The target was a GFA family protein from Alphaproteobacteria.

Target sequence: MQIDPYRILFHRENRSSELISKKAGTMKVTGSCYCGAIAIEGNVAADKIMACHCTDCQKFSGAPFRAVAVMPAADVNITGDVSEFRKTAESGNDRLQGFCGTCGSHIYATDPEKTLFMIRTGCLDQNQELVPVKHIFGKSAVEWVAGIGEAAWVAAGPASDGVTPFKK

Starting minibinder sequence: QLTRREVFQELSRLLTEFLKASNATSITTYLGVPEDEAFELMHMLIESDEYDEADEEWAREALRRAAQ

Structure prediction before any mutation:
Amino acid sequence: MQIDPYRILFHRENRSSELISKKAGTMKVTGSCYCGAIAIEGNVAADKIMACHCTDCQKFSGAPFRAVAVMPAADVNITGDVSEFRKTAESGNDRLQGFCGTCGSHIYATDPEKTLFMIRTGCLDQNQELVPVKHIFGKSAVEWVAGIGEAAWVAAGPASDGVTPFKK
Amino acid sequence: QLTRREVFQELSRLLTEFLKASNATSITTYLGVPEDEAFELMHMLIESDEYDEADEEWAREALRRAAQ
């Protein structure tokens, strides 16, 4: 397969996002990797914000889980040189993990034909509003996450005032 | 008849074909599953092999519907 490594077709063909998003409210998203070499823009339906708790996602993220915006390729434009790690699933299908080769930020998971992107919400400027509505592989979830609000918290650096997190 | 591996491989193939062709037929018509289920199936298939017997049966049912 001699696919252009990732940018031109998605960039030019983003009209079909209207057809896909007609059923759910959509939100414009923008973002980048940590160093800014990779830029992201797109539209995501509010009901397509998800989280995966599987052990692969924990390892790829270096964190308890991966929160993602799930977007068809027509709804997202990624510019910059994305490095990719290819892994073969037990099914025999390949999976791609996209990351910035300069700063290491993980950007997405996708299929080899790049039809559907799971964009890391931590790379998106709207992250505070991108609330996962579905969590998968909860059997592998890191148990202490449920109690994260019970530890001692400070507002900023270690010398700053104590706070109660997640307060409404 | 299909092994577990073949089920998930064929399901991934069909979902990929639908997403590549996205302007012609809704995923509900193409696979007989609601669109949000198709995205969840694809999310699962791309992220992990940690699916269980219920996920396998869900995938088999999606393939049965697609064969009709």

Nothing was measured at the bench; all structures and effects on binding were computed predictions.

## Variant 1

Applied to the starting binder, E40R and L45P were predicted to be detrimental to binding. Binder E40 had rested against target M50 and formed a salt bridge with target K134, while the L45 backbone hydrogen-bonded to target R95. The variant could not be placed reliably. Arginine may have repelled the lysine, and proline may have distorted helix 2.

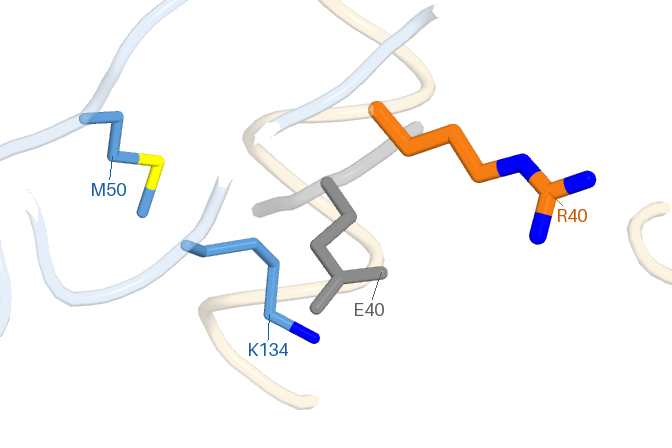
E40R is shown near target M50 and K134, with the old side chain gray, the new one orange and target residues blue. Only one of the repeated predictions is pictured each time, with dashes for its possible hydrogen bonds; some don't hold up in repeat predictions, and the text doesn't count them.

## Variant 2

Given E40W and M44W, the variant was expected to bind less well than the parent sequence. In helix 2, E40 had paired with target K134 and M44 had leaned on target F137. No dependable complex emerged, but the lost charge and the bulk of two tryptophans were plausible causes.

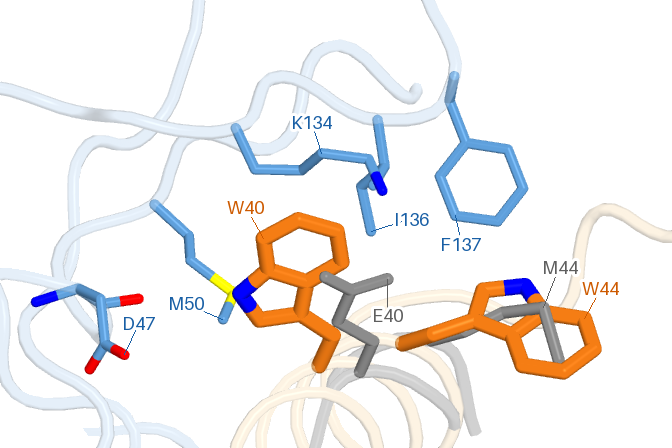
E40W and M44W are overlaid on the parent pose beside target M50, K134 and F137.

## Variant 3

With R5M, F39G and E50Q, modelled binding appeared diminished. Binder R5 had hydrogen-bonded to the target E90 backbone, F39 had covered target K48, P72 and L116, and E50 had hydrogen-bonded to target T55 and S140. The new arrangement was uncertain, although glycine could hardly have replaced the ring's packing.

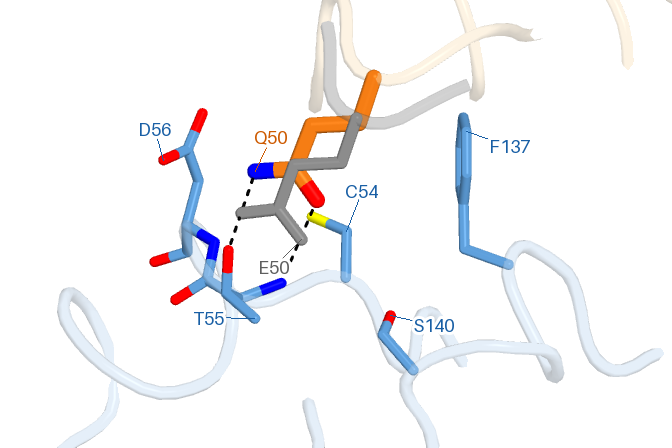
E50Q is shown with target C54, T55, F137 and S140.

## Variant 4

Together, E47S, D49Y and D52L were predicted to impair binding. The three binder carboxylates had formed salt bridges with target R66, R95 and K139, respectively. No trustworthy pose was found, perhaps because so much charge pairing disappeared at once.

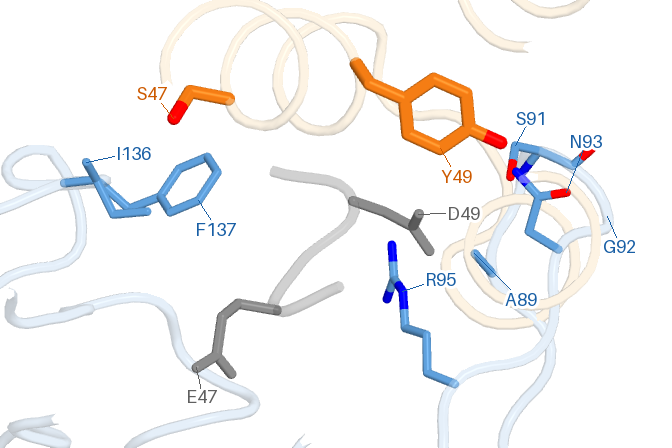
E47S and D49Y are overlaid on the parent pose near target A89, R95 and F137.

## Variant 5

With H43V, L45Q and S48D, binding was expected to fall short of the parent's. Binder H43 had nestled among target M50, V68, M118 and I136, and the L45 and S48 backbones had bonded to target R95. The variant's placement was unresolved. Valine may have underfilled the histidine site, and aspartate may have been too polar beside target C54 and F137.

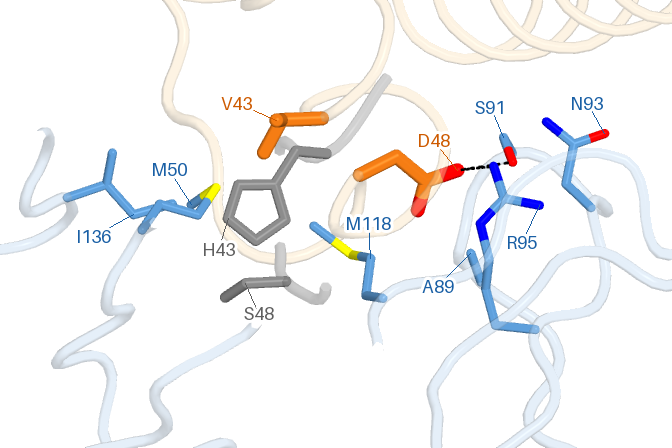
H43V and S48D are shown with target M50, R95, M118 and I136.

## Variant 6

In the presence of S22Y and S26G, predicted binding appeared greatly enhanced. Neither serine had held a consistent target contact. Y22, in helix 1, now lay against target P72, a favorable pairing of aromatic and proline rings, while loop residue G26 only grazed target E13.

The binder shifted, letting its N23 hydrogen-bond to the backbone of target A73 and A74, although binder F39, E40 and H43 each lost some packing. Tyrosine may have supplied an anchor and glycine the flexibility to seat it, but their effects were not separated. This variant became the parent sequence.

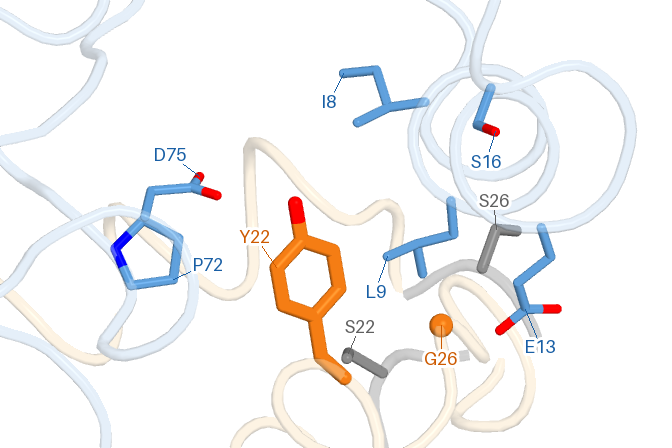
S22Y and S26G are shown with target E13, P72 and D75.

## Variant 7

Added to the new parent, E40D, M42Q and E47V were predicted to benefit binding. Along helix 2, D40 preserved the salt bridge to target K134. Q42 stayed against target L116 and exchanged packing on target D111 for a hydrogen bond to target T115. V47 gave up the salt bridge to target R66 but still touched target C52.

The pose moved, bringing binder F39 onto target L116 and H43 onto target I136, while helix 1 lost some contacts. The added hydrogen bond and packing may have outweighed the losses. All three mutations were carried into the parent sequence.

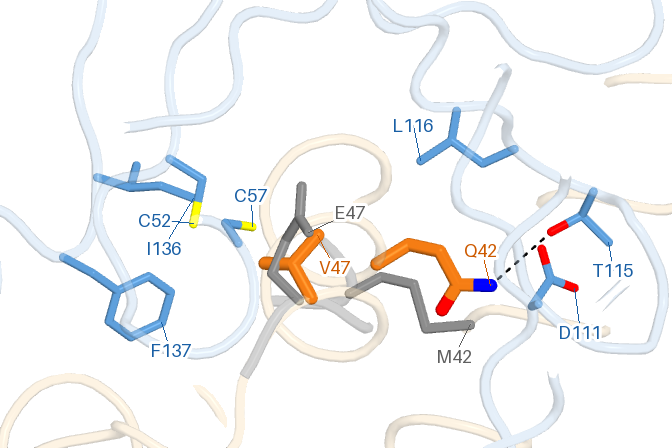
E47V and M42Q are shown with target C52, D111, T115 and L116.

## Variant 8

Given R5N, K20Y and S48W, the variant was expected to bind far less well than the parent. N5 lacked arginine's hydrogen bond to the target E90 backbone, and Y20 lost the salt bridge to target E113. W48 retained target R95 and F137 but left target C54. Binder H43, M44 and V47 also lost packing as the pose changed, suggesting that tryptophan may have displaced helix 2.

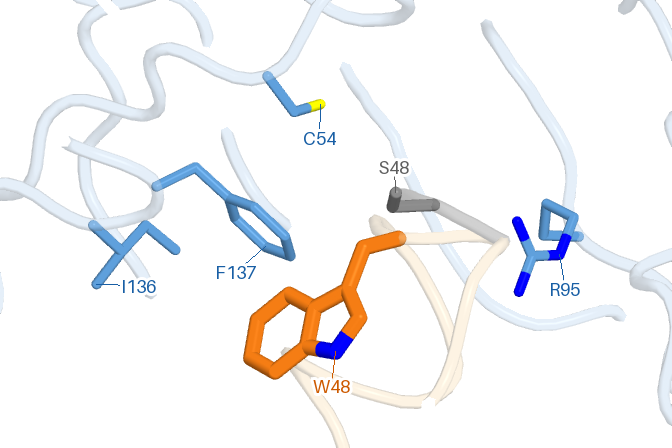
S48W is shown with target C54, R95, I136 and F137.

## Variant 9

With I46R and E50P, computed binding appeared sharply diminished. Binder I46 had sat against target A109, T110, D111 and M118, while E50 hydrogen-bonded to target T55, K139 and S140. No reliable structure resulted. Arginine probably put a charge where a hydrophobic side chain fitted, and proline could not reproduce glutamate's hydrogen bonding.

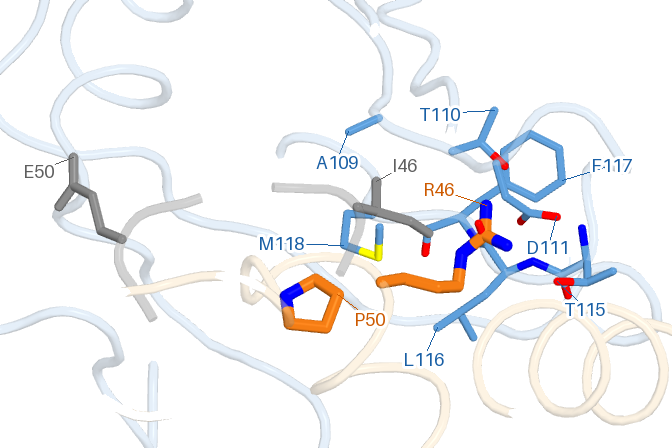
I46R and E50P are overlaid on the parent pose, with target A109, T110, D111 and M118 drawn.

## Variant 10

The mutations N23G, P34T and H43F were predicted to be highly detrimental to binding. Binder N23 had hydrogen-bonded to the backbone of target A73, A74 and T115, H43 had fitted among target M50, V70, M118 and I136, and P34 had made no lasting contact. The new pose was uncertain. Glycine removed the bonding amide, and phenylalanine may have crowded the histidine site.

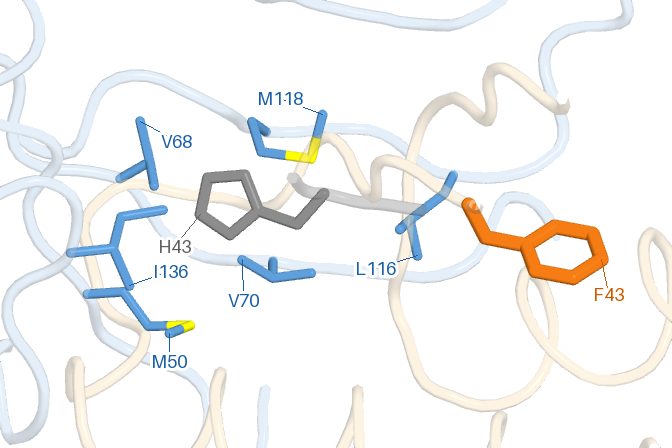
H43F is overlaid on the parent pose among target M50, V70, M118 and I136.

## Variant 11

Carrying P34M and D36Q, the variant was expected to trail the parent by a wide margin in binding. Loop residue M34 merely brushed target H11, and Q36 replaced a salt bridge to target K48 with a hydrogen bond. The repositioned binder gained contacts elsewhere, so contacts alone did not explain so large a drop. Losing proline's rigidity may have contributed.

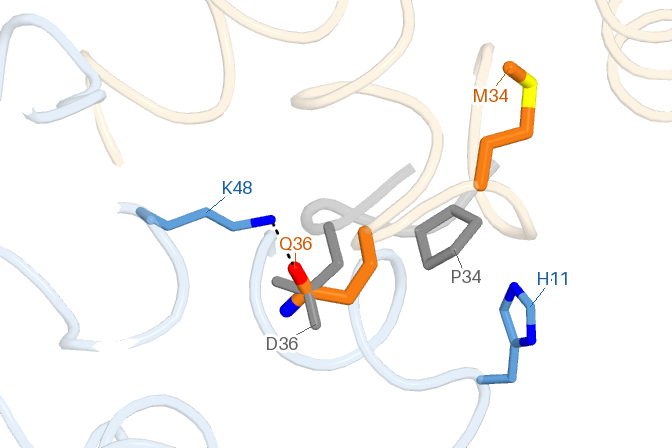
P34M and D36Q are shown near target H11 and K48, with the parent overlaid on the new pose.

## Variant 12

In the presence of S12Q, N23L and P34L, modelled binding appeared much weaker. In a shifted pose, Q12 hydrogen-bonded to target N93, and L34 reached target L9 and F10. L23 still touched target A73 and A74 but lost asparagine's hydrogen bonds to the target backbone. The added hydrophobic contacts apparently could not offset that loss or a possibly looser binder loop.

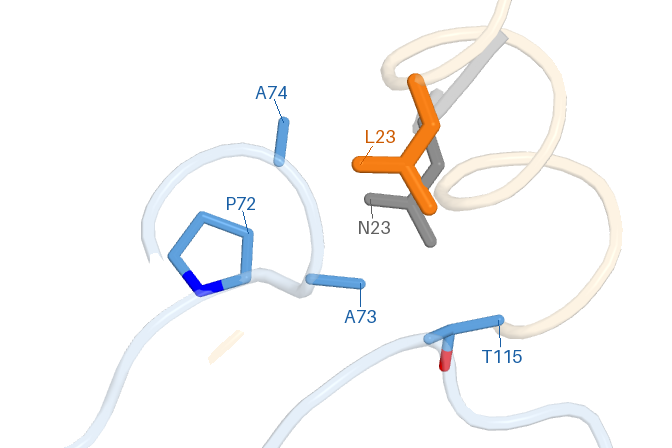
N23L is shown with target P72, A73, A74 and T115.

## Variant 13

Applied to the parent, T29G and F39Y were predicted to harm binding severely. Binder position 29 made no persistent contact either way, and Y39 kept phenylalanine's target partners, K48, P72 and L116. Binder D36 came near the like-charged target D47, while D40 gained a salt bridge to target K48. These contacts did not readily explain the result; a poorly accommodated hydroxyl or a floppier loop was possible.

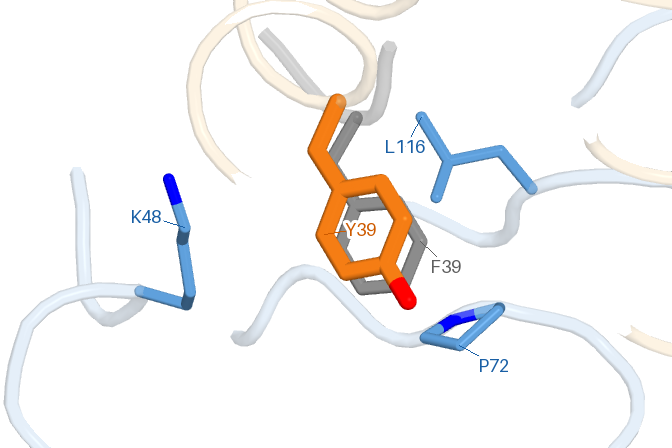
F39Y is shown with target K48, P72 and L116.

## Variant 14

Given F8V and S12D, binding was expected to fall below the parent's. In helix 1, V8 touched target S91 but lost the backbone hydrogen bond to target N93, which D12 now engaged instead. Farther away, binder D40 and Q42 lost their bonds to target K134 and T115, possibly costing more than was gained.

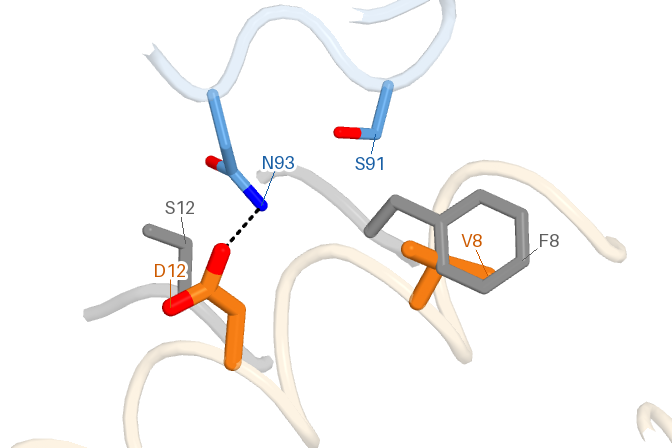
F8V and S12D are shown with target S91 and N93.

## Variant 15

With E37K and V47F, predicted binding appeared greatly reduced. Binder position 37 stayed without a regular partner, whereas F47 extended beyond target C52 to target C57, R66, V68 and M118. The binder moved, separating its D36, F39 and Q42 from target K48, L116 and T115, respectively. The ring may have gained local packing by levering helix 2 out of place.

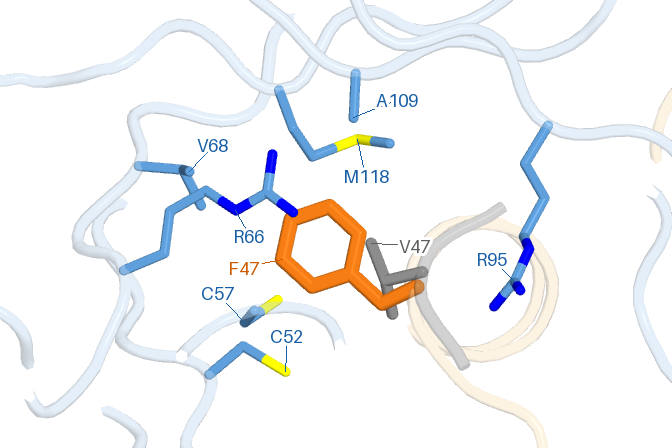
V47F is shown with target C52, C57, R66, V68 and M118.

## Variant 16

The pair F8Y and N23E was predicted to be strongly unfavorable for binding. Y8 kept its backbone bond to target N93 and added contact with target S91. E23 still touched target A74 but no longer hydrogen-bonded to target A73, A74 or T115. Unlike an amide, a carboxylate cannot donate to backbone carbonyls, which offered a likely explanation.

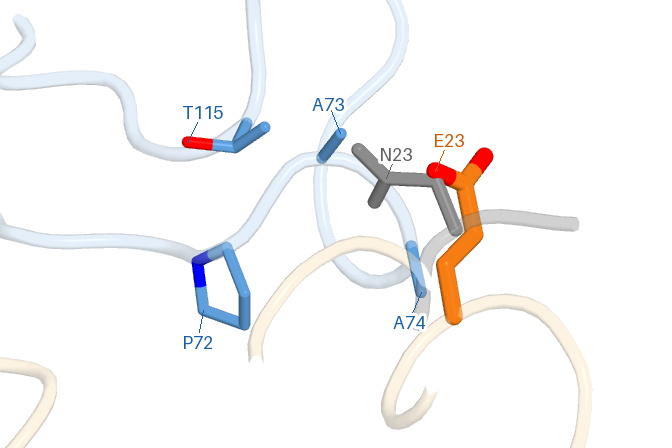
N23E is shown with target P72, A73, A74 and T115.

## Variant 17

Given P34Y and D36W, the variant was expected to bind more weakly than the parent. Y34 only skimmed target L9, and W36 lay against target A45 and K48 without the former salt bridge. In the altered pose, binder D40 paired with target K48, perhaps partly compensating, but binder Q9 and H43 lost packing against target S91 and I136.

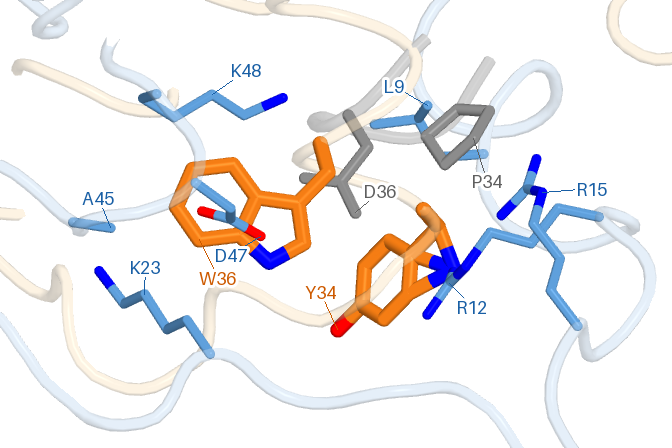
D36W and P34Y are shown with target L9, A45, D47 and K48.

## Overall best sequence

Variant 7 ranked highest, with predicted binding far better than that of the starting sequence. It carried S22Y, S26G, E40D, M42Q and E47V, and its interface was modelled with confidence.

Final sequence: QLTRREVFQELSRLLTEFLKAYNATGITTYLGVPEDEAFDLQHMLIVSDEYDEADEEWAREALRRAAQ

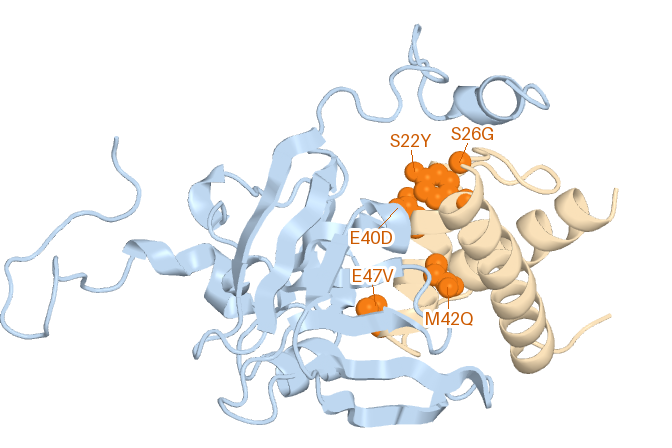
The final complex is shown with the target pale blue, the binder pale orange and side chains that differ from the start as orange spheres.

## What the predictions favored

Mutations always came in groups, so preferences at single positions remained inferences. On binder helix 1, the predictions favored an aromatic Y22 against target P72, accompanied by G26 in the following loop, and the N23 amide bonded to the target backbone. Long, basic R5 and K20 reached the target's E90 backbone and E113 side chain.

On helix 2, binder F39, H43, M44 and I46 carried the packing against a largely hydrophobic surface that included target L116, M118, I136 and F137. Around them, the predictions favored acidic D36 and D40 facing target K48 and K134, polar Q42 at target T115, and compact V47 at target C52. In the next loop, small S48 and acidic D49 engaged target R95, while E50 hydrogen-bonded to target T55 and S140.

The predictions argued against removing the binder's N23 amide or those acidic groups, putting charge at 46, placing large rings at 47 or 48, introducing proline at 45 or 50, and replacing P34, F39 or H43. Extra local contacts often failed to help when established hydrogen bonds and salt bridges were lost.